Mutating an antibody Fv against human alsin

The starting design was an antibody Fv with no reliably modelled position on its target, a segment of human alsin (ALS2). All structures and binding outcomes here were predicted by computation, and none came from an assay.

Target sequence: GYIASLHELATTERRFYSKLSDIKSQILRPLLSLENLGTTTTVQLLQEVASRFSKLCYLIGQHGASLSSFLHGVKEARSLVILKHSSLFLDSYTEYCTSITNFLVMGGFQLLAKPAIDFLNKNQELLQDLSEVNDENTQLMEILNTLFFLPIRRLHNYAKVLLKLATCFEVASPEYQKLQDSSSCYECLALHLGRK

Starting Fv: VH: EVQLVESGAEVKKPGSSVKVSCKASGGTFRDYAISWVRQAPGQGPEWMGGIIPLFGTARYAPKFQGRVTITADDFAGTVYMELSSLRSEDTAMYYCARESYWGDYFDYWGKGTTVTVSS VL: QSVLTQPPSVSAAPGQKVTISCSGSSSNIGDNYVSWYQQLPGTAPKLLIYDNNKRPSGIPDRFSGSKSGTSATLGITGLQTGDEANYYCGTWDSSLSAGYVFGGGTKLTVL

Backbone model:
Amino acid sequence: GYIASLHELATTERRFYSKLSDIKSQILRPLLSLENLGTTTTVQLLQEVASRFSKLCYLIGQHGASLSSFLHGVKEARSLVILKHSSLFLDSYTEYCTSITNFLVMGGFQLLAKPAIDFLNKNQELLQDLSEVNDENTQLMEILNTLFFLPIRRLHNYAKVLLKLATCFEVASPEYQKLQDSSSCYECLALHLGRK
Amino acid sequence: EVQLVESGAEVKKPGSSVKVSCKASGGTFRDYAISWVRQAPGQGPEWMGGIIPLFGTARYAPKFQGRVTITADDFAGTVYMELSSLRSEDTAMYYCARESYWGDYFDYWGKGTTVTVSS
Amino acid sequence: QSVLTQPPSVSAAPGQKVTISCSGSSSNIGDNYVSWYQQLPGTAPKLLIYDNNKRPSGIPDRFSGSKSGTSATLGITGLQTGDEANYYCGTWDSSLSAGYVFGGGTKLTVL
């Protein structure tokens, strides 16, 4: 029902935040602190990825923290940020995915200098764990791609949870229509970004 | 370029409250954490707390918990800090500052506003 | 008393080099990234160094930062009279309720 769906949103958002936070603190920040990271262009593109990733991580963390008000009945579902301010949330996902796509199209992690590649190889077990890739023979570059495209999977999850919340309202109600429309927006964006 | 502007200087009596505002221009404001940092004369800066206007959830330094209230008017693009039960030790320059998306440093600072507590 | 300890003052002649130390604990400098702020007379603090050793755009490379254990260091080479300012380290403290802490500051005088 309603409370179970909100609990699912809150629990999965906290888990997703924890994963993004670990990627930021254990991979991105140390990587960007290296003295020799690559060419100026490669470094600038990676810095943009990190900036957009950090914005997304920050928003996800605050969203997760805010959800307790809904679980305790203080706020109604129509006030959820993923509904009320969906364009800002969707724009943040789009900006991040654009940044990682631009980086990868220009050669991506393969163009990093040796100290950066060595850092990534040294942390391959952590990267594999965070990406949830099960095949131990998976190449580093495939692990990195899977890891940095995790936000697209989250958009599908938002769409699913919003549909579950919609079933808690009358089909003719404004709440039902808003939740269903928002779910469609998140799903549409997820499919669009996935094809890139 | 992002600019942060605090409201004007205030002179207050002990035991009263003060409410200072901070408005951003030249950039987005709503999805950044905005912090309040004070600096007494001859002292280092002291973080008081912060808020992301979009989410409306504030957090506070332990020293100020119970005396400070940080709020945001998302529509007006303004963050407020209210400090109650004022004492002479609260005489300081008060800054608003924007946290980076990394979440652990302040990349833009307002010019600050003076709060003077005297009888 | 500041959680992060800095020397109250340092001085050197133009063109020379200084270092400014910042001492903390495992819960702040040890576990977290350190930033440095420059405060020129009569102005607000300005970000000088972030992520222990990174410079924002517009900060010259004569400013440098480093971290070892529970201590951080700001280095300034090629001193100019315009560098005369107060310098503060800052970082999150993971203990208790997690708050941001600043050093008490170091006044740099260029003689």

Binder residues carry H: for the heavy chain or L: for the light chain, and unprefixed residues are alsin's. Numbering runs sequentially along each chain rather than following an antibody scheme. Each round mutated the incumbent, the best design up to then.

Round 1 changed H:glutamate 99 to valine, H:tyrosine 101 to glutamine and H:tryptophan 102 to tyrosine, all in CDR-H3, whose contacts were unknown. The prediction was looser binding than the incumbent, so the starting design stayed. Neither had a dependable pose to explain why.

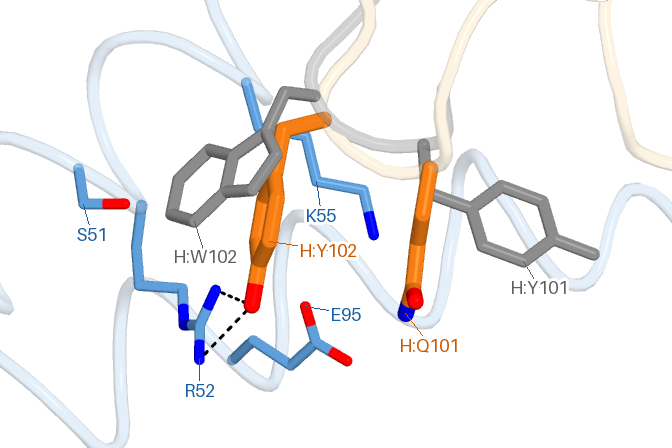
H:tryptophan 102 to tyrosine and H:tyrosine 101 to glutamine, overlaid near Ser51, Arg52, Lys55 and Glu95, with old side chains gray, new ones orange and alsin residues blue. Throughout, dashed lines are the polar contacts of just the one model drawn; the description keeps to bonds found in a majority of the models.

Round 2 carried H:alanine 33 to leucine (CDR-H1), H:tyrosine 101 to asparagine and L:tyrosine 33 to asparagine (CDR-L1). This binder was predicted to underperform the incumbent and was dropped, again without a trustworthy pose to interpret.

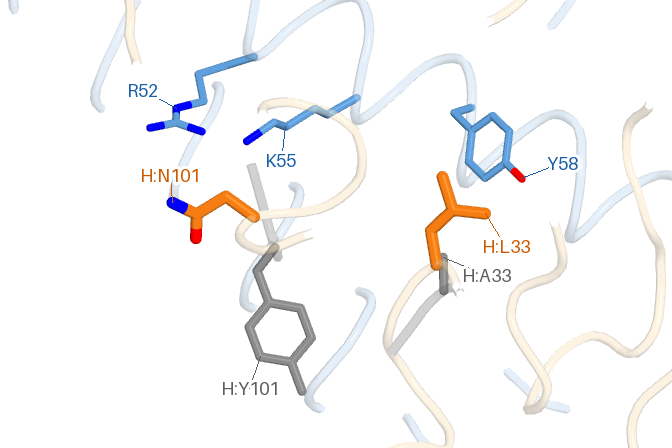
H:tyrosine 101 to asparagine and H:alanine 33 to leucine, overlaid near alsin's Arg52, Lys55 and Tyr58.

Round 3 took H:arginine 30 to serine (CDR-H1), H:arginine 59 to glutamate (CDR-H2) and L:lysine 54 to arginine (CDR-L2). As modelled, the variant bound more strongly and became the incumbent. It had a credible pose, in which L:Arg54 grazed Leu32, Ser33 and Gln47 while neither new heavy-chain residue held a contact. So little contact did not explain the gain.

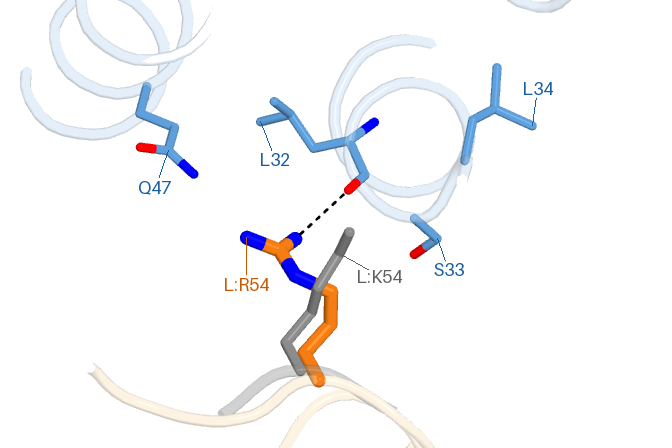
L:lysine 54 to arginine beside alsin's Leu32, Ser33, Leu34 and Gln47.

Round 4 changed H:threonine 57 to serine (CDR-H2) and H:glycine 103 to glutamate (CDR-H3). The threonine had no lasting contact, and the glycine brushed Lys24 and Arg29. Predicted binding was far looser, and the incumbent stayed. The pose became uncertain. Glutamate might seem suited to those basic neighbours, but the loop may have needed glycine's small size or backbone freedom.

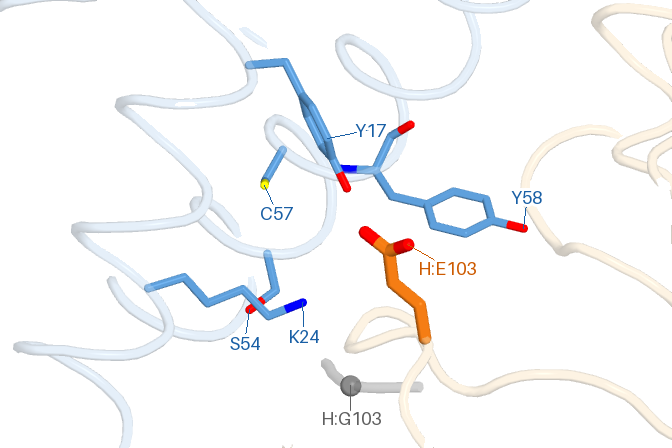
H:glycine 103 to glutamate, overlaid near alsin's Tyr17, Lys24, Ser54 and Tyr58.

Round 5 combined H:glycine 103 to glutamate with H:serine 30 to arginine and L:asparagine 53 to lysine (CDR-L2), the latter two at sites without stable contacts. This binder was expected to underperform the incumbent by a wide margin and was discarded. Its pose was also unresolved, casting suspicion on the shared glutamate, though that was never tested alone.

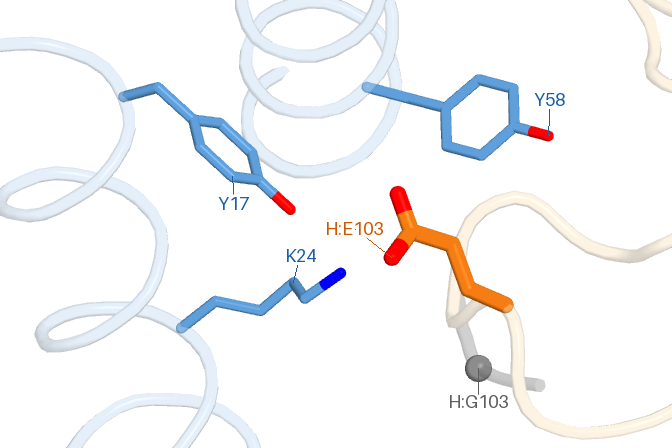
H:glycine 103 to glutamate, overlaid near alsin's Tyr17, Lys24 and Tyr58.

Round 6 took H:leucine 54 to isoleucine (CDR-H2), H:threonine 57 to glutamate and L:arginine 54 to tryptophan. The leucine had rested against His85 and Leu88, and the arginine had skimmed the Leu32 patch. In the model, the variant bound far less strongly, so it was dropped. Without a reliable pose, no mutation could be singled out.

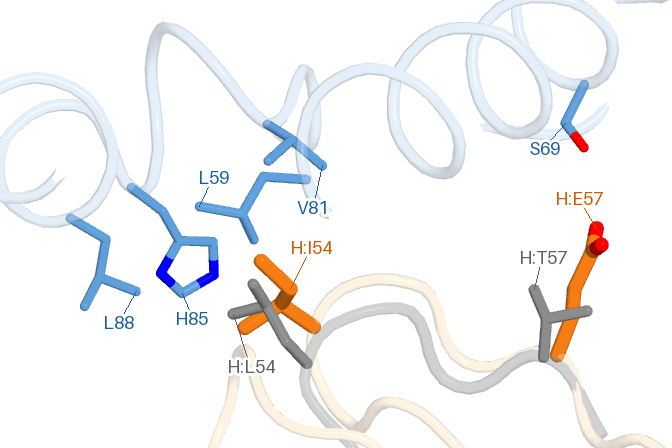
H:leucine 54 to isoleucine and H:threonine 57 to glutamate with alsin's Leu59, Ser69, Val81, His85 and Leu88.

Round 7 changed H:serine 30 to arginine and H:aspartate 31 to glutamate in CDR-H1. The aspartate had formed a salt bridge with Lys55 and leaned on Leu88. Predicted binding was about indistinguishable from the incumbent, which stayed. H:Glu31 kept both contacts, H:Arg30 hydrogen-bonded to His85, and H:Tyr101 gained a backbone hydrogen bond to Ser54. Exposed hydrogen bonds often merely replace bonds to water, which may explain the tie.

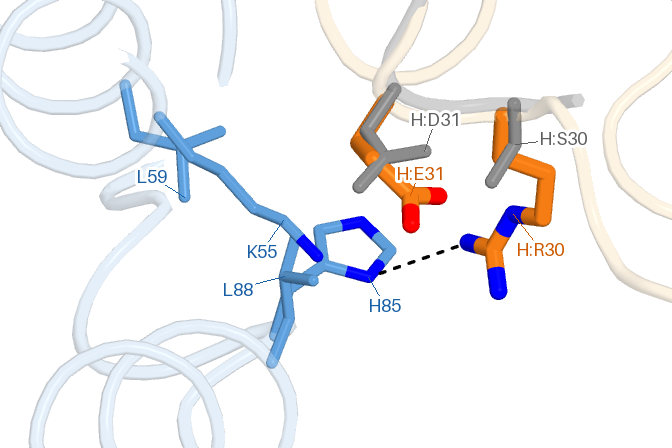
H:aspartate 31 to glutamate and H:serine 30 to arginine with alsin's Lys55, Leu59, His85 and Leu88.

Round 8 carried H:serine 30 to arginine, H:leucine 54 to isoleucine and L:aspartate 31 to glutamate (CDR-L1). Of the old residues, only the leucine had steady partners, His85 and Leu88. This binder was predicted to outperform the incumbent greatly and replaced it.

H:Ile54 kept those partners and added Val81 and a backbone hydrogen bond to Arg78. H:Arg30 hydrogen-bonded to His85 and lay against Leu88, while L:Glu31 held no contact. Elsewhere, H:Thr57 met Ala77, framework H:Asp74 formed a salt bridge with Lys84, and the H:Tyr101 backbone bonded to Ser54. Beta-branched isoleucine may have seated CDR-H2 better on this hydrophobic patch, but it was not isolated and had not rescued round 6.

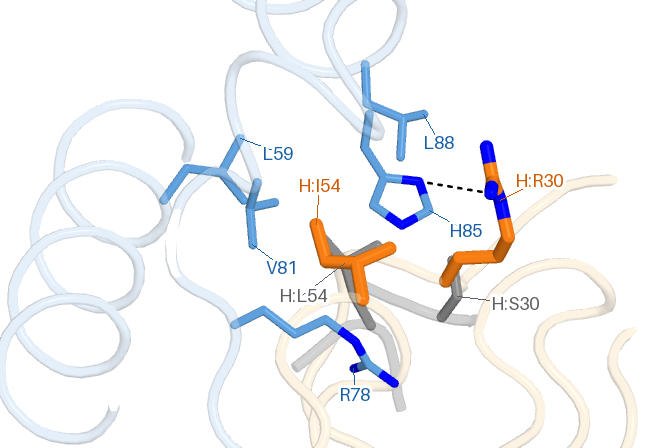
H:leucine 54 to isoleucine and H:serine 30 to arginine with alsin's Arg78, Val81, His85 and Leu88.

Round 9 made one mutation, H:tyrosine 32 to tryptophan (CDR-H1), where the tyrosine had just reached Lys55. The variant was computed to bind far less strongly and was rejected. The tryptophan found no stable partner. H:Arg30 lost its bond to His85, H:Ile54 left Val81 and H:Thr57 left Glu76, while new contacts joined H:Ala33 to Tyr58, H:Ala72 to Arg78 and H:Tyr101 to Ser54. The larger ring probably shifted the neighbouring loops into a poorer fit.

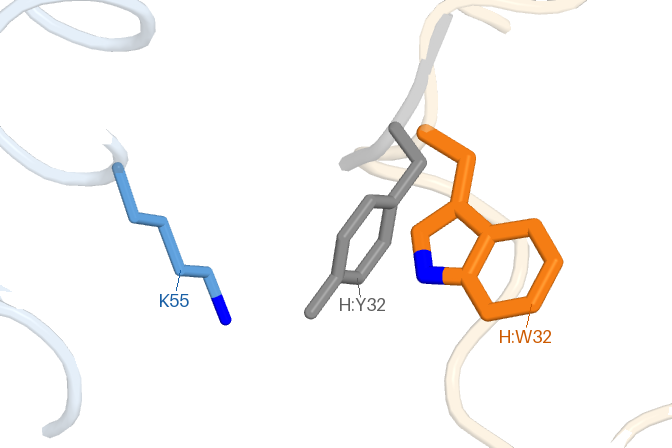
H:tyrosine 32 to tryptophan beside alsin's Lys55.

Round 10 reverted H:arginine 30 to serine, L:glutamate 31 to aspartate and L:arginine 54 to lysine. H:Arg30 had engaged His85 and Leu88, and L:Arg54 had brushed Leu32, Ser33 and Gln47. The prediction flagged this as probably looser, and the incumbent stayed. The serine lost both contacts, the lysine missed Gln47, and L:Asp31 had no partner, like the glutamate before it. Lost reach was a plausible cause, although the same serine had been part of round 3's gain.

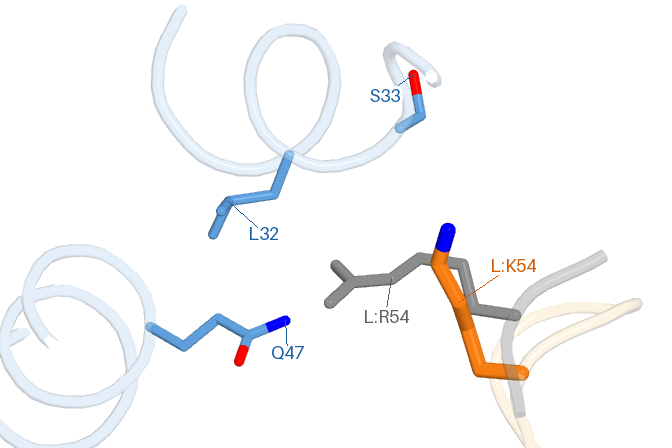
L:arginine 54 to lysine beside alsin's Leu32, Ser33 and Gln47.

Round 11 carried H:aspartate 31 to glutamine, H:isoleucine 54 to methionine and L:tyrosine 33 to glutamine. The old residues had respectively paired with Lys55, covered the Val81 patch and lain against Arg29. This binder was predicted to fall far short of the incumbent and was dropped. It could not be placed reliably, perhaps because a charge, a branched side chain and an aromatic ring all went at once.

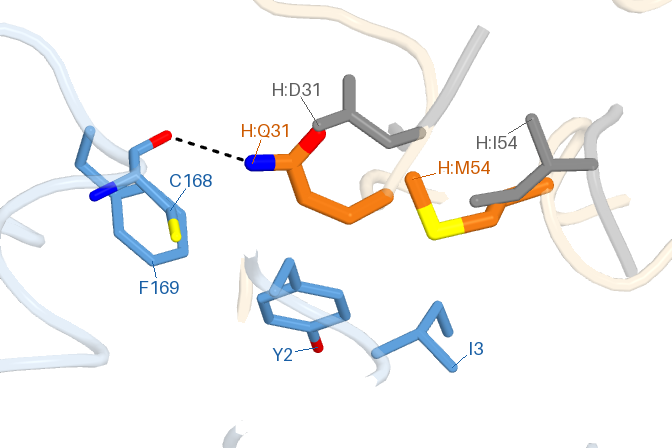
H:isoleucine 54 to methionine and H:aspartate 31 to glutamine, overlaid near alsin's Tyr2, Ile3, Cys168 and Phe169.

Round 12 took H:threonine 57 to serine, H:arginine 98 to lysine (CDR-H3) and L:asparagine 32 to lysine (CDR-L1). Only the threonine had steady contacts, with Glu76 and Ala77. The variant's modelled binding was far weaker, so the incumbent remained. The pose was uncertain. An arginine at the base of CDR-H3 often supports the loop, so some of the damage may have been indirect.

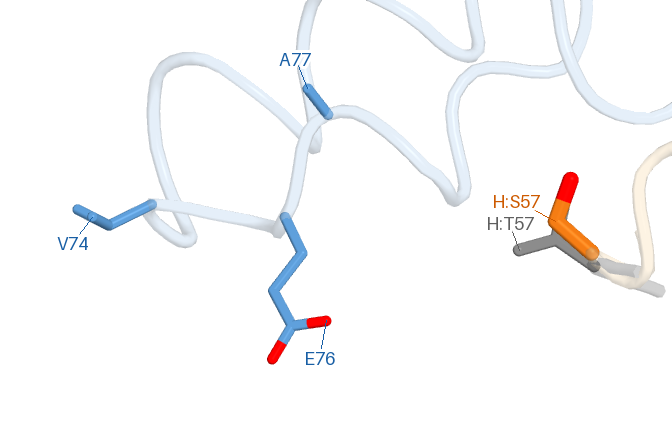
H:threonine 57 to serine near alsin's Val74, Glu76 and Ala77.

Round 13 changed H:aspartate 31 to glutamate, L:serine 35 to asparagine (CDR-L1) and L:asparagine 53 to lysine. The aspartate had held Lys55 and Leu88, and the other two had no regular partners. Predicted binding was tighter, making this the incumbent. H:Glu31 kept its contacts and also packed along Lys55, L:Lys53 hydrogen-bonded to the Ser33 backbone, and H:Tyr101 settled against Ser54. L:Asn35 held no contact. Longer side chains may have helped, but neither earned sole credit, as the glutamate had featured in round 7's tie and the lysine in round 5's loss.

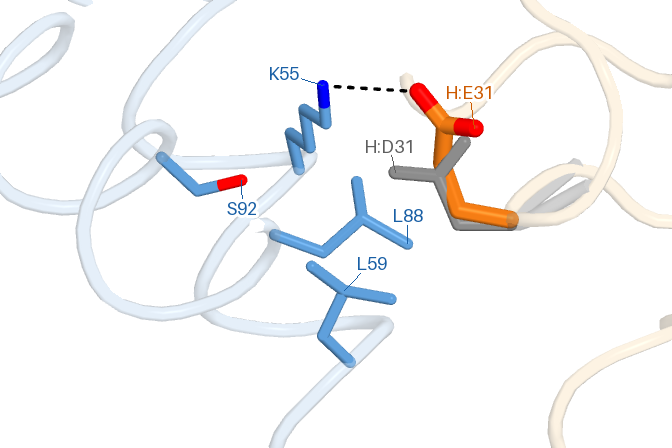
H:aspartate 31 to glutamate with alsin's Lys55, Leu59, Leu88 and Ser92.

Round 14 carried H:threonine 57 to serine and L:asparagine 32 to lysine. The threonine by then only grazed Glu76 and Ala77, and the asparagine had no stable contact. This binder was predicted to underperform the incumbent and was not kept. Neither new residue engaged alsin, and H:Ile54 lost Val81, H:Phe55 lost Ser66 and H:Asp74 lost its salt bridge to Arg78. Threonine's methyl group may have braced CDR-H2, though the lysine could also have contributed.

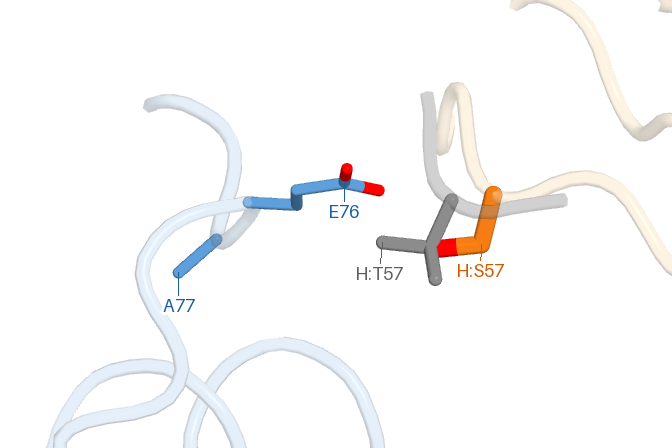
H:threonine 57 to serine beside alsin's Glu76 and Ala77.

The best design was therefore round 13's, with a confidently modelled interface and far stronger predicted binding than the start. It differed by H:Glu31, H:Ile54, H:Glu59, L:Glu31, L:Asn35, L:Lys53 and L:Arg54, with the original H:Arg30 restored.

Final Fv: VH: EVQLVESGAEVKKPGSSVKVSCKASGGTFREYAISWVRQAPGQGPEWMGGIIPIFGTAEYAPKFQGRVTITADDFAGTVYMELSSLRSEDTAMYYCARESYWGDYFDYWGKGTTVTVSS VL: QSVLTQPPSVSAAPGQKVTISCSGSSSNIGENYVNWYQQLPGTAPKLLIYDNKRRPSGIPDRFSGSKSGTSATLGITGLQTGDEANYYCGTWDSSLSAGYVFGGGTKLTVL

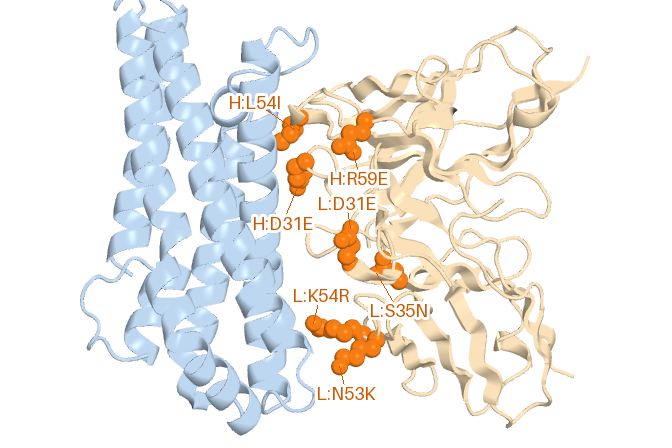
The final complex, with alsin pale blue, the binder pale orange and side chains that differ from the start as orange spheres.

Overall, the predictions favored aromatic and branched hydrophobic side chains across this mostly helical site. H:Tyr101 covered Ser54, Lys55 and Tyr58, H:Trp102 covered Lys24, Leu28, Arg29, Leu32 and Ala50, and both made backbone hydrogen bonds to Lys24. H:Ile52 met Tyr58 and Gln62, H:Ile54 met Val81, His85 and Leu88, and H:Phe55 spanned Gln62, His63, Ser66 and Val81. Framework H:Phe75 lay against Lys84 and His85, and L:Tyr33 against Arg29.

Around that core, they favored acids facing alsin's basic residues: H:Glu31 at Lys55, H:Asp74 at Arg78 and Lys84, and L:Asp51 at Arg29. Long hydrogen-bond donors suited the edges, with H:Arg30 reaching His85, and L:Lys53 and L:Arg54 reaching the backbone of Ser33 and Leu32.

The clearest thing to avoid was tryptophan in place of H:Tyr32, the only mutation tested alone. On the weaker evidence of combined mutations, the predictions also disfavored replacing H:Gly103 with glutamate, shortening H:Thr57, putting lysine at L:Asn32, neutralizing the acid facing Lys55, or trading the interface aromatics for smaller, more polar residues.